# Fitting a Three-Helix Minibinder to the Acidic, Greasy Face of an Hpt Domain

The target is an Hpt domain-containing protein from a Bacteroidota bacterium. Hpt domains are known for passing phosphate groups along signalling relays through a histidine.

Its binding site poses a mixed chemical problem. A greasy patch, built from target residues such as Leu19, Phe26, Met30, Ile33 and Phe70, asks for hydrophobic side chains. Around it sit acids, among them Asp23, Asp25, Glu29, Asp32, Asp37 and Asp74, which invite positive charge. His62, Lys63 and Ser66 form a more polar edge. A binder has to bury grease without setting its own acids against those of the target.

All structures and binding outcomes described here were computed, not measured in a laboratory.

Target sequence: MADNYSNKTVSNLFYLNELAKGDPDFVKEMIDIFLVDNKEEIQVLEKSIQNQDYLSIKEIAHKMKSTVAFVGIDKLIENELGEIERLTLDKSEIQKIEGLFVKVKDICQKAAEELKPKLEILEE

Starting binder: SALAQVRRRIEEARSPELKRRMRSWLEALEEQIVRRHGADPESPDAEAFAQFLLKAVDRFRARE

Predicted structure:
Amino acid sequence: MADNYSNKTVSNLFYLNELAKGDPDFVKEMIDIFLVDNKEEIQVLEKSIQNQDYLSIKEIAHKMKSTVAFVGIDKLIENELGEIERLTLDKSEIQKIEGLFVKVKDICQKAAEELKPKLEILEE
Amino acid sequence: SALAQVRRRIEEARSPELKRRMRSWLEALEEQIVRRHGADPESPDAEAFAQFLLKAVDRFRARE
Repeated sequence: MADNYSNKTVSNLFYLNELAKGDPDFVKEMIDIFLVDNKEEIQVLEKSIQNQDYLSIKEIAHKMKSTVAFVGIDKLIENELGEIERLTLDKSEIQKIEGLFVKVKDICQKAAEELKPKLEILEE
Repeated sequence: SALAQVRRRIEEARSPELKRRMRSWLEALEEQIVRRHGADPESPDAEAFAQFLLKAVDRFRARE
């Protein structure tokens, strides 16, 4: 039931480690930036959906496709983010956009829960 | 562009060691942009990646 998804972390740091070139402070700083930015992106996307602001929905969904890749969740939600982006062109599919957003939000929250403990080690 | 801003931030950093670290991160990012999206640093995807790095660079500079 929950085994194939809940037994596996959704995030990974392969990409950040490649950028960091062995610098652990860089990895930790990038994780914090992701957590702050992703929380704001989710909040803005949610509000944009509520306001039916299709331009803002499209812009945020497009940006998120790149930023979620930093913590390795892009493969889980890139299709949903892309479909959200595409549906904004119709300017009439707000309920379907909201449905896709549910998964985007869930995966991002799971990633945040996985990554927050790494930041708590940084805080002295 | 965010890449241009990253380069300017790197040159303004006071610590030569910090400059070298930031250049290494920028070079790694540029390699990933080429791998993922071709060589267009002005693409929207490249800009999103560069803005993420710019925030990190600004945080490290602020701690100088």

The starting binder, 64 residues long, met this site with its second and third helices. It served as the first reference; after that, the reference was whichever design had ranked highest so far.

## 1. Ala48Gly/Phe49Met

The first design joined two neighboring replacements on helix 3, Ala48Gly/Phe49Met, and ranked better than the reference. Residue 48 only grazed the target, before and after. Phe49 had lain against target Tyr15, Ser66, Ala69 and Phe70, while Met49 kept only Phe70. The shorter contact list does not explain the predicted gain, and the pair leaves its source open. Both replacements were carried forward.

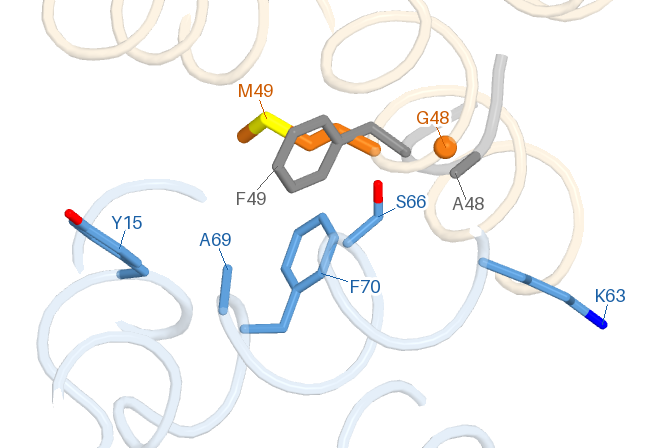
Ala48Gly/Phe49Met, with the old side chains in gray, the new ones in orange and target residues including Tyr15, Ser66 and Phe70 in blue. Each close-up shows one of several predicted models, with close polar atoms joined by dashes; the discussion ignores those that don't recur across predictions.

## 2. Gln32Leu

The replacement Gln32Leu, on helix 2, brought no clear predicted change, so the reference stood. The Gln32 side chain had hydrogen-bonded to the backbone of target Tyr15 and to Glu18, besides packing on Tyr15. Leu32 gave up both hydrogen bonds but touched Tyr15 and Leu19. New greasy contact may have offset the lost polar ones.

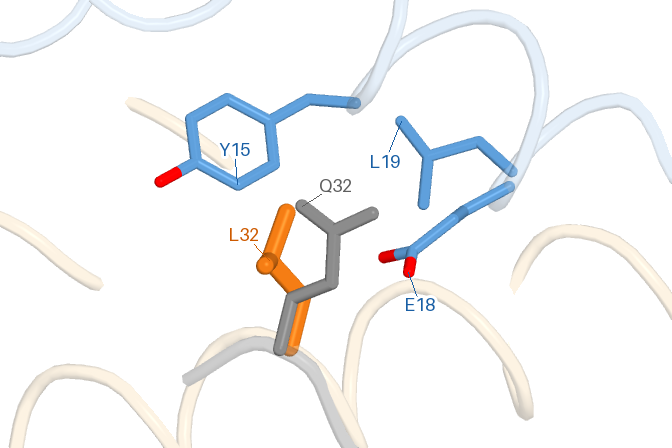
Gln32Leu beside target residues Tyr15, Glu18 and Leu19.

## 3. Arg63Lys

Near the end of helix 3, the replacement Arg63Lys was computed to be neither clearly favorable nor unfavorable, and the reference was kept. Arg63 had packed on target Glu29 and formed a salt bridge with it. Lys63 held the salt bridge but not the packing. The likely reason for the small effect is that both side chains carry a positive charge.

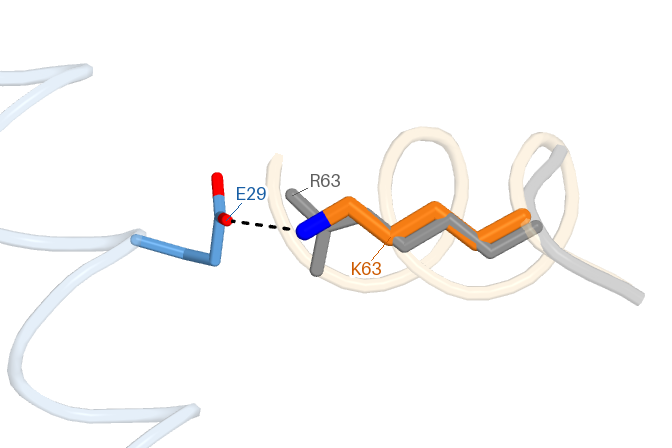
Arg63Lys facing target residue Glu29.

## 4. Pro44Ala

With the replacement Pro44Ala, at the start of helix 3, the design ranked level with the reference, which stayed in place. Pro44 had made only slight contact with target His62, and Ala44 made none that lasted. There was probably little binding here to lose.

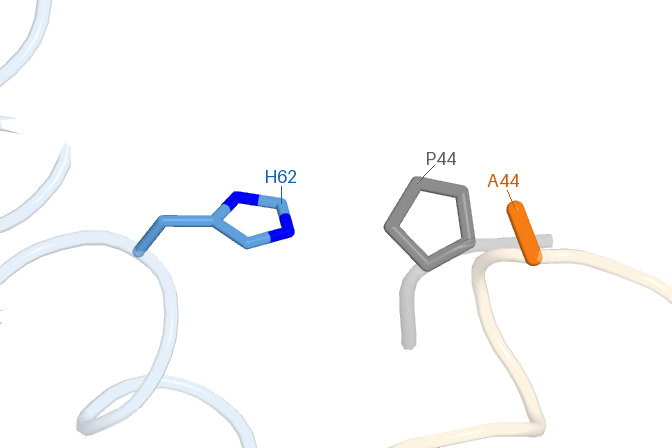
Pro44Ala near target residue His62.

## 5. Arg36His/Phe52Ser

This design paired Arg36His on helix 2 with Phe52Ser on helix 3, and no clear predicted gain or loss followed. The reference was unchanged. Arg36 had packed on target Tyr15 and bridged to Asp74; His36 did neither. Phe52 had spread over Met30, Ile33, Phe34, Thr67 and Phe70, of which Ser52 kept only Phe70. The binder's Ala56 also lost its contact with Met30. So much lost contact would suggest a penalty, and the contacts do not show why none appeared.

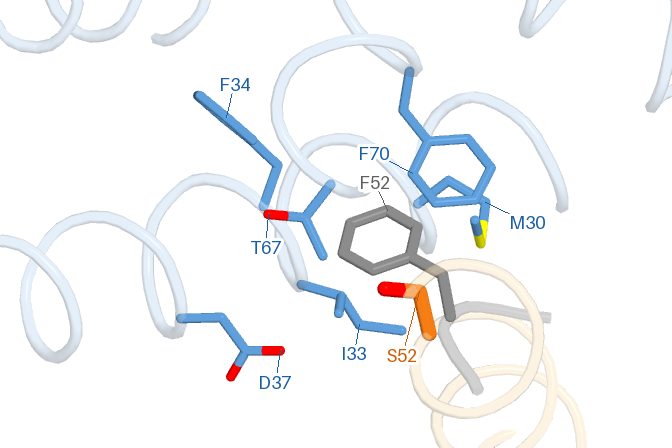
Phe52Ser among target residues Met30, Ile33, Phe34, Thr67 and Phe70.

## 6. Arg36Tyr/Gly48Ser/Phe60Ser/Arg63Lys

Four replacements came together here, Arg36Tyr/Gly48Ser/Phe60Ser/Arg63Lys, and they were predicted to destabilize the complex strongly. The reference remained. Phe60, on helix 3, had packed on target Asp25, Phe26 and Glu29, whereas Ser60 had no steady contact. Tyr36 still lay on Tyr15 but lost the salt bridge to Asp74. Residue 48 changed little, and Lys63 kept its bridge to Glu29 while coming close to the target's Lys28. Binder Trp25 also lost its packing on Ala20. Swapping a large aromatic ring for a small polar group is a plausible main cause, though the set does not isolate it.

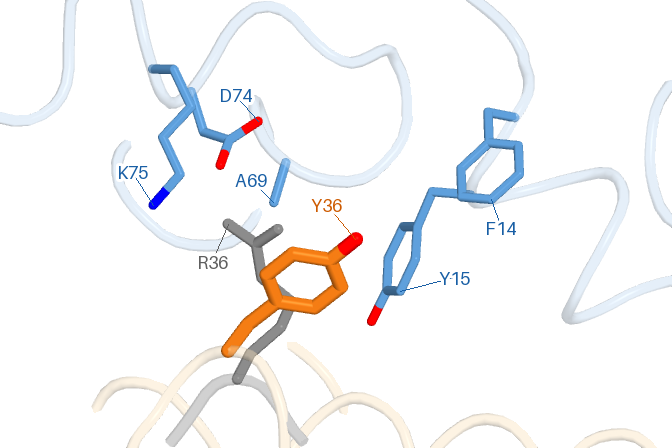
Arg36Tyr near target residues Tyr15 and Asp74.

## 7. Phe52Thr

A single replacement on helix 3, Phe52Thr, was computed to be favorable. It joined Gly48 and Met49 in the new reference. Phe52 had touched target Met30, Ile33, Phe34, Thr67 and Phe70; Thr52 held on to Met30 and Phe70. Elsewhere, binder Asp45 gained a hydrogen bond to His62, and Met49 packed on Ser66. Threonine is smaller than phenylalanine yet keeps a methyl group for greasy contact, which may have suited this spot.

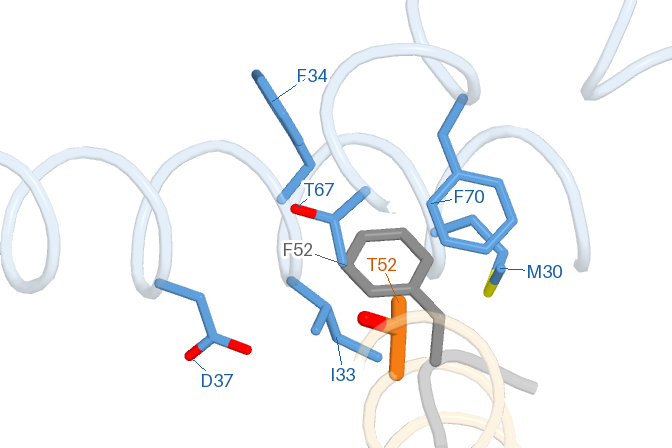
Phe52Thr among target residues Met30, Ile33, Phe34, Thr67 and Phe70.

## 8. Met22Ala/Gln32Leu

Two helix 2 replacements, Met22Ala/Gln32Leu, left the predicted ranking about where it was, and the reference held. Residue 22 had no steady target contact in either form. Gln32 had packed on target Tyr15 and Leu19 in this reference, and Leu32 kept only Tyr15. Binder Pro44 gained packing on His62 as Asp45 lost its hydrogen bond there. These modest shifts fit a small net effect.

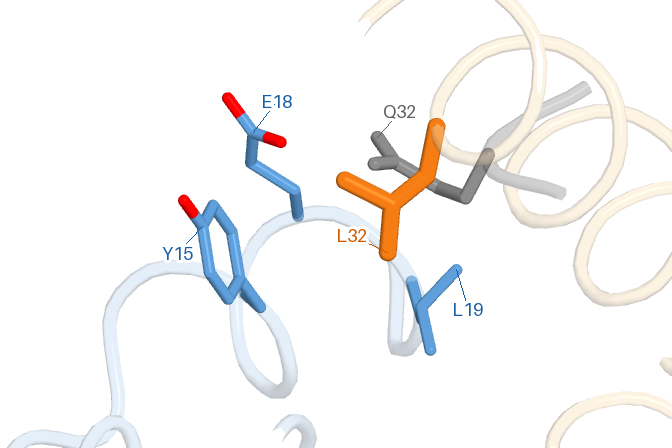
Gln32Leu beside target residues Tyr15, Glu18 and Leu19.

## 9. Lys55Asn/Arg63Ala

The next design carried Lys55Asn/Arg63Ala, both on helix 3, and ranked far worse than the reference, which was retained. Lys55 had packed on target Ile33 and Asp37 and formed a salt bridge with Asp37; Asn55 merely brushed both. Arg63 lost its packing and salt bridge at Glu29 when it became alanine. Binder Asp45 also lost its hydrogen bond to His62. Removing positive charge beside target acids probably hurt, but the pair does not show which position mattered.

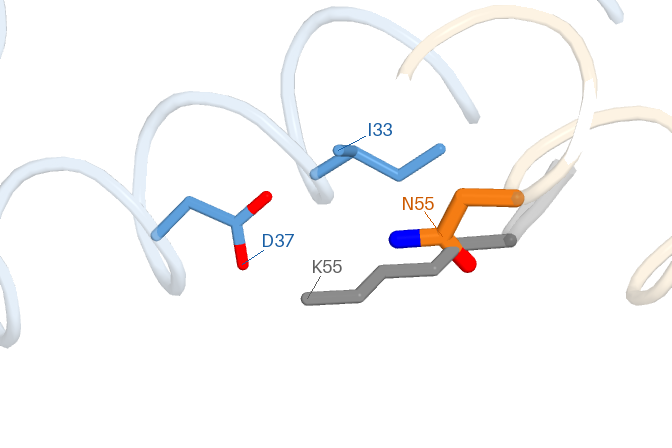
Lys55Asn facing target residues Ile33 and Asp37.

## 10. Lys55Glu/Phe60Ala

With Lys55Glu/Phe60Ala, again on helix 3, came a large predicted loss, and the reference did not change. Glu55 still packed on target Ile33, but its negative charge now sat close to Asp37, where Lys55 had made a salt bridge. Ala60 lost all of the ring's packing on Asp25, Phe26 and Glu29. Binder Arg21 gained a salt bridge with Asp25, while Trp25 lost Ala20. Charge repulsion and the missing aromatic ring are both reasonable suspects, and they cannot be separated here.

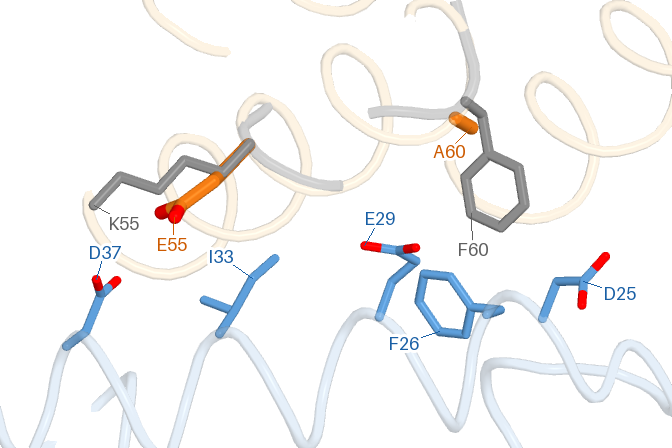
Lys55Glu/Phe60Ala near target residues Asp25, Phe26, Glu29, Ile33 and Asp37.

## 11. Ser24Thr/Pro44Asn/Leu53Ile/Arg59Glu

This design combined Ser24Thr on helix 2 with Pro44Asn/Leu53Ile/Arg59Glu on helix 3. It ranked worse, so the reference stood. Several local contacts grew: Thr24 packed on target Lys21, Asn44 hydrogen-bonded to His62, and Ile53 reached Phe26, Met30 and Phe70, where Leu53 had met only Phe26. Arg59, however, had bridged to Glu29 and Asp32, and Glu59 placed a like charge near Glu29. Binder Leu29, Asp45 and Met49 each lost a contact as well. The charge reversal is the likeliest culprit, though three other replacements came with it.

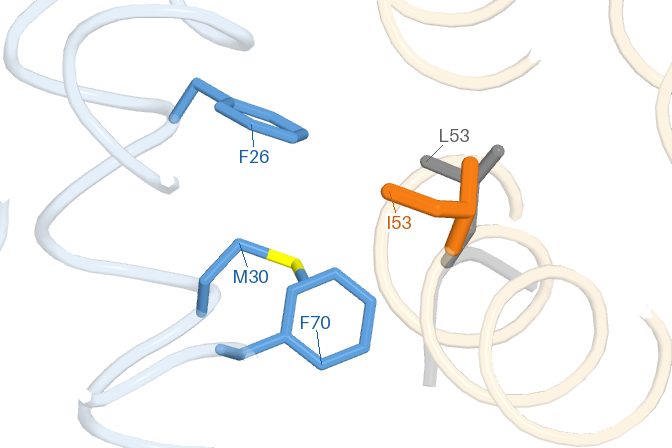
Leu53Ile near target residues Phe26, Met30 and Phe70.

## 12. Met49Phe/Val57Ile/Asp58Glu/Arg63Ile

Four helix 3 replacements, Met49Phe/Val57Ile/Asp58Glu/Arg63Ile, were together predicted to stabilize the complex. All four entered the reference, alongside Gly48 and Thr52. Position 49 thus returned to its starting residue: Phe49 packed on target Ser66, Ala69 and Phe70, where Met49 had met Tyr15, Ser66 and Phe70. Residues 57 and 58 had no steady contact before or after. Ile63 lost the packing and salt bridge that Arg63 had made with Glu29, and Asp45 lost its hydrogen bond to His62. The contacts do not account for the gain, and no single replacement can claim it.

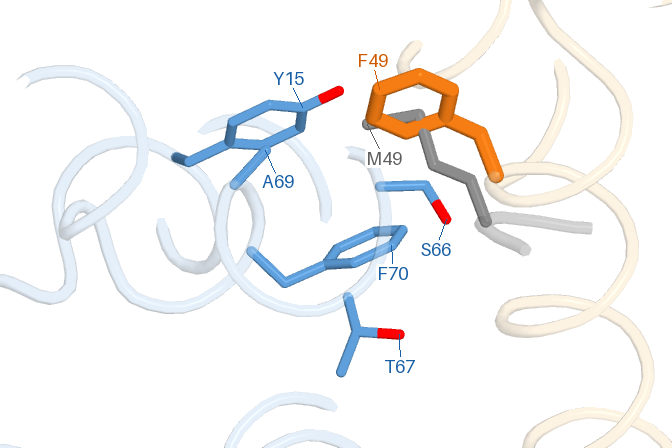
Met49Phe among target residues Tyr15, Ser66, Ala69 and Phe70.

## 13. Gly48Pro/Gln51Glu

The helix 3 pair Gly48Pro/Gln51Glu made no clear difference to predicted binding, and the reference was kept. Gly48 had only skimmed target Ser66. Pro48 packed on His62 and Lys63, and its backbone hydrogen-bonded to Ser66. Residue 51 stayed at the margin of Lys63 in both forms. Why the added contacts brought no predicted gain is not evident from the contacts themselves.

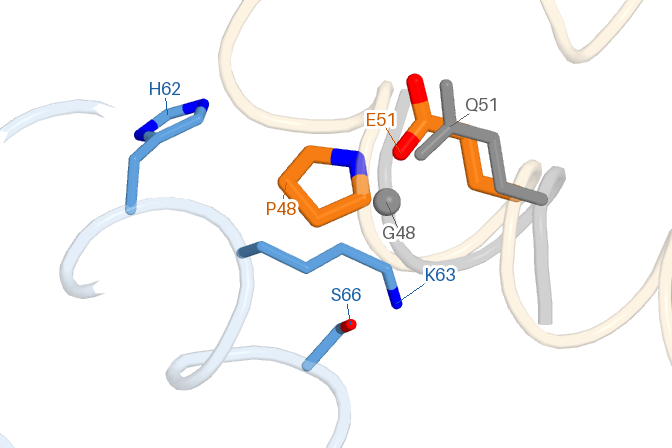
Gly48Pro/Gln51Glu near target residues His62, Lys63 and Ser66.

## 14. Asp45Pro

At the start of helix 3, the replacement Asp45Pro was computed to be unfavorable, leaving the reference as it was. Asp45 had lightly touched target His62, and Pro45 lightly touched Ser66 instead. Farther off, binder His37 lost its hydrogen bond to Tyr15. That lost polar contact may be part of the reason, but the direct contacts at residue 45 explain little.

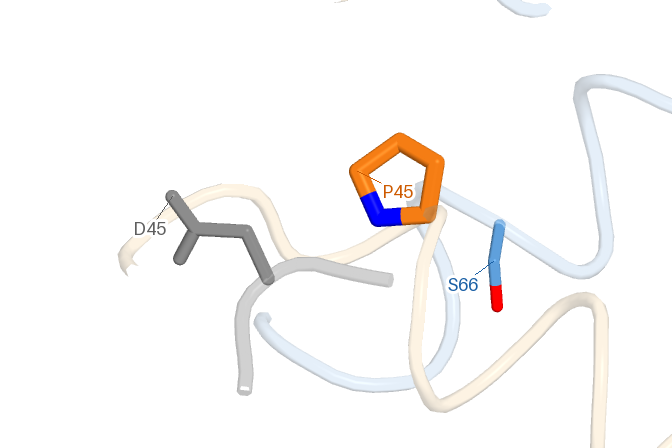
Asp45Pro near target residue Ser66, with the old binder laid onto the new pose.

## 15. Leu53Val/Ala56Leu

Leu53Val/Ala56Leu, two more replacements on helix 3, gave a predicted loss, and the reference stayed. Leu53 had packed on target Phe26; Val53 packed on Phe70 instead. Ala56 had only brushed Phe26, Met30 and Ile33, while Leu56 packed on all three and on Glu29. More contact did not mean a better ranking. The larger Leu56 may have crowded the interface, but the change at residue 53 clouds that reading.

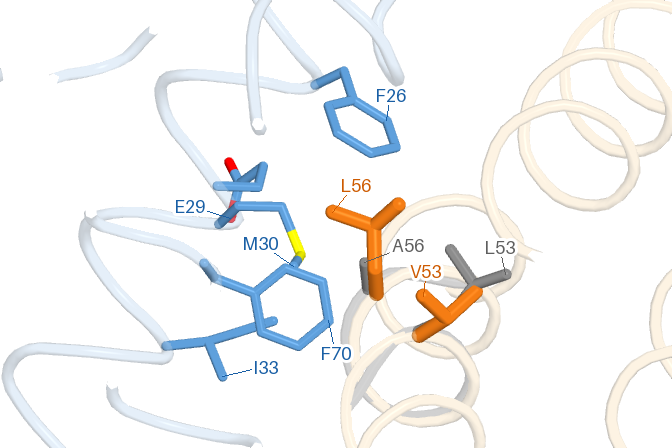
Leu53Val/Ala56Leu among target residues Phe26, Glu29, Met30, Ile33 and Phe70.

## 16. Gln51Glu

Tested alone on helix 3, Gln51Glu ranked about the same as the reference, which did not change. Both side chains only skirted target Lys63. An acid near a lysine could be helpful in principle, but so slight a contact probably gave the charge little to act on.

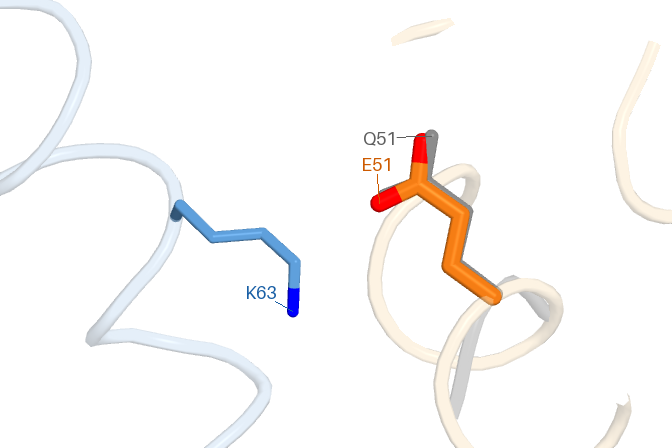
Gln51Glu near target residue Lys63.

## The final design

The highest-ranked design was the one from section 12. Relative to the start it carried Ala48Gly/Phe52Thr/Val57Ile/Asp58Glu/Arg63Ile, and its predicted ranking was far better.

Final binder: SALAQVRRRIEEARSPELKRRMRSWLEALEEQIVRRHGADPESPDAEGFAQTLLKAIERFRAIE

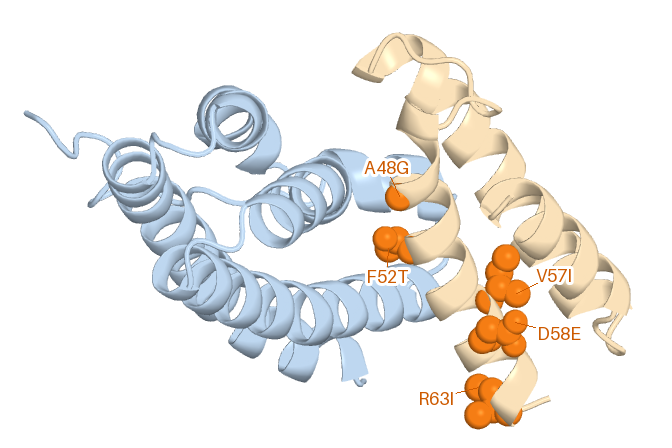
The whole final complex, with the target in pale blue, the binder in pale orange and the side chains that differ from the start as orange spheres.

## What this target wants from a binder

The predictions favor a greasy core framed by positive charge. On helix 3, Phe60 covers target Phe26 between Asp25 and Glu29. Both designs that lost this ring ranked far worse, though other replacements came with it each time. Leu53 also meets Phe26, and isoleucine and valine there appeared only in lower-ranked combinations. Position 49 wants a hydrophobic residue, with both methionine and phenylalanine featuring in gains.

Position 52 gives the clearest positive lesson: threonine alone outranked phenylalanine. Filling space is not always favored, and the combination containing Leu56 points the same way, less certainly.

For charge, Lys55 suits Asp37, and Arg59 suits Glu29 and Asp32. Replacing either coincided with a loss, so acids are best avoided at both, although neither position was tested alone. Position 63 is less settled: lysine was neutral, alanine was part of a large loss and isoleucine part of a gain.

On helix 2, Arg21, Trp25, Ala28 and Leu29 contribute contacts that were never tested by replacement. Arg36 bridges to Asp74, but its importance remains unresolved. Position 32 accepts glutamine or leucine.

At the polar edge, positions 44 and 51 tolerated single replacements, while proline at 45 is predicted to be a poor choice.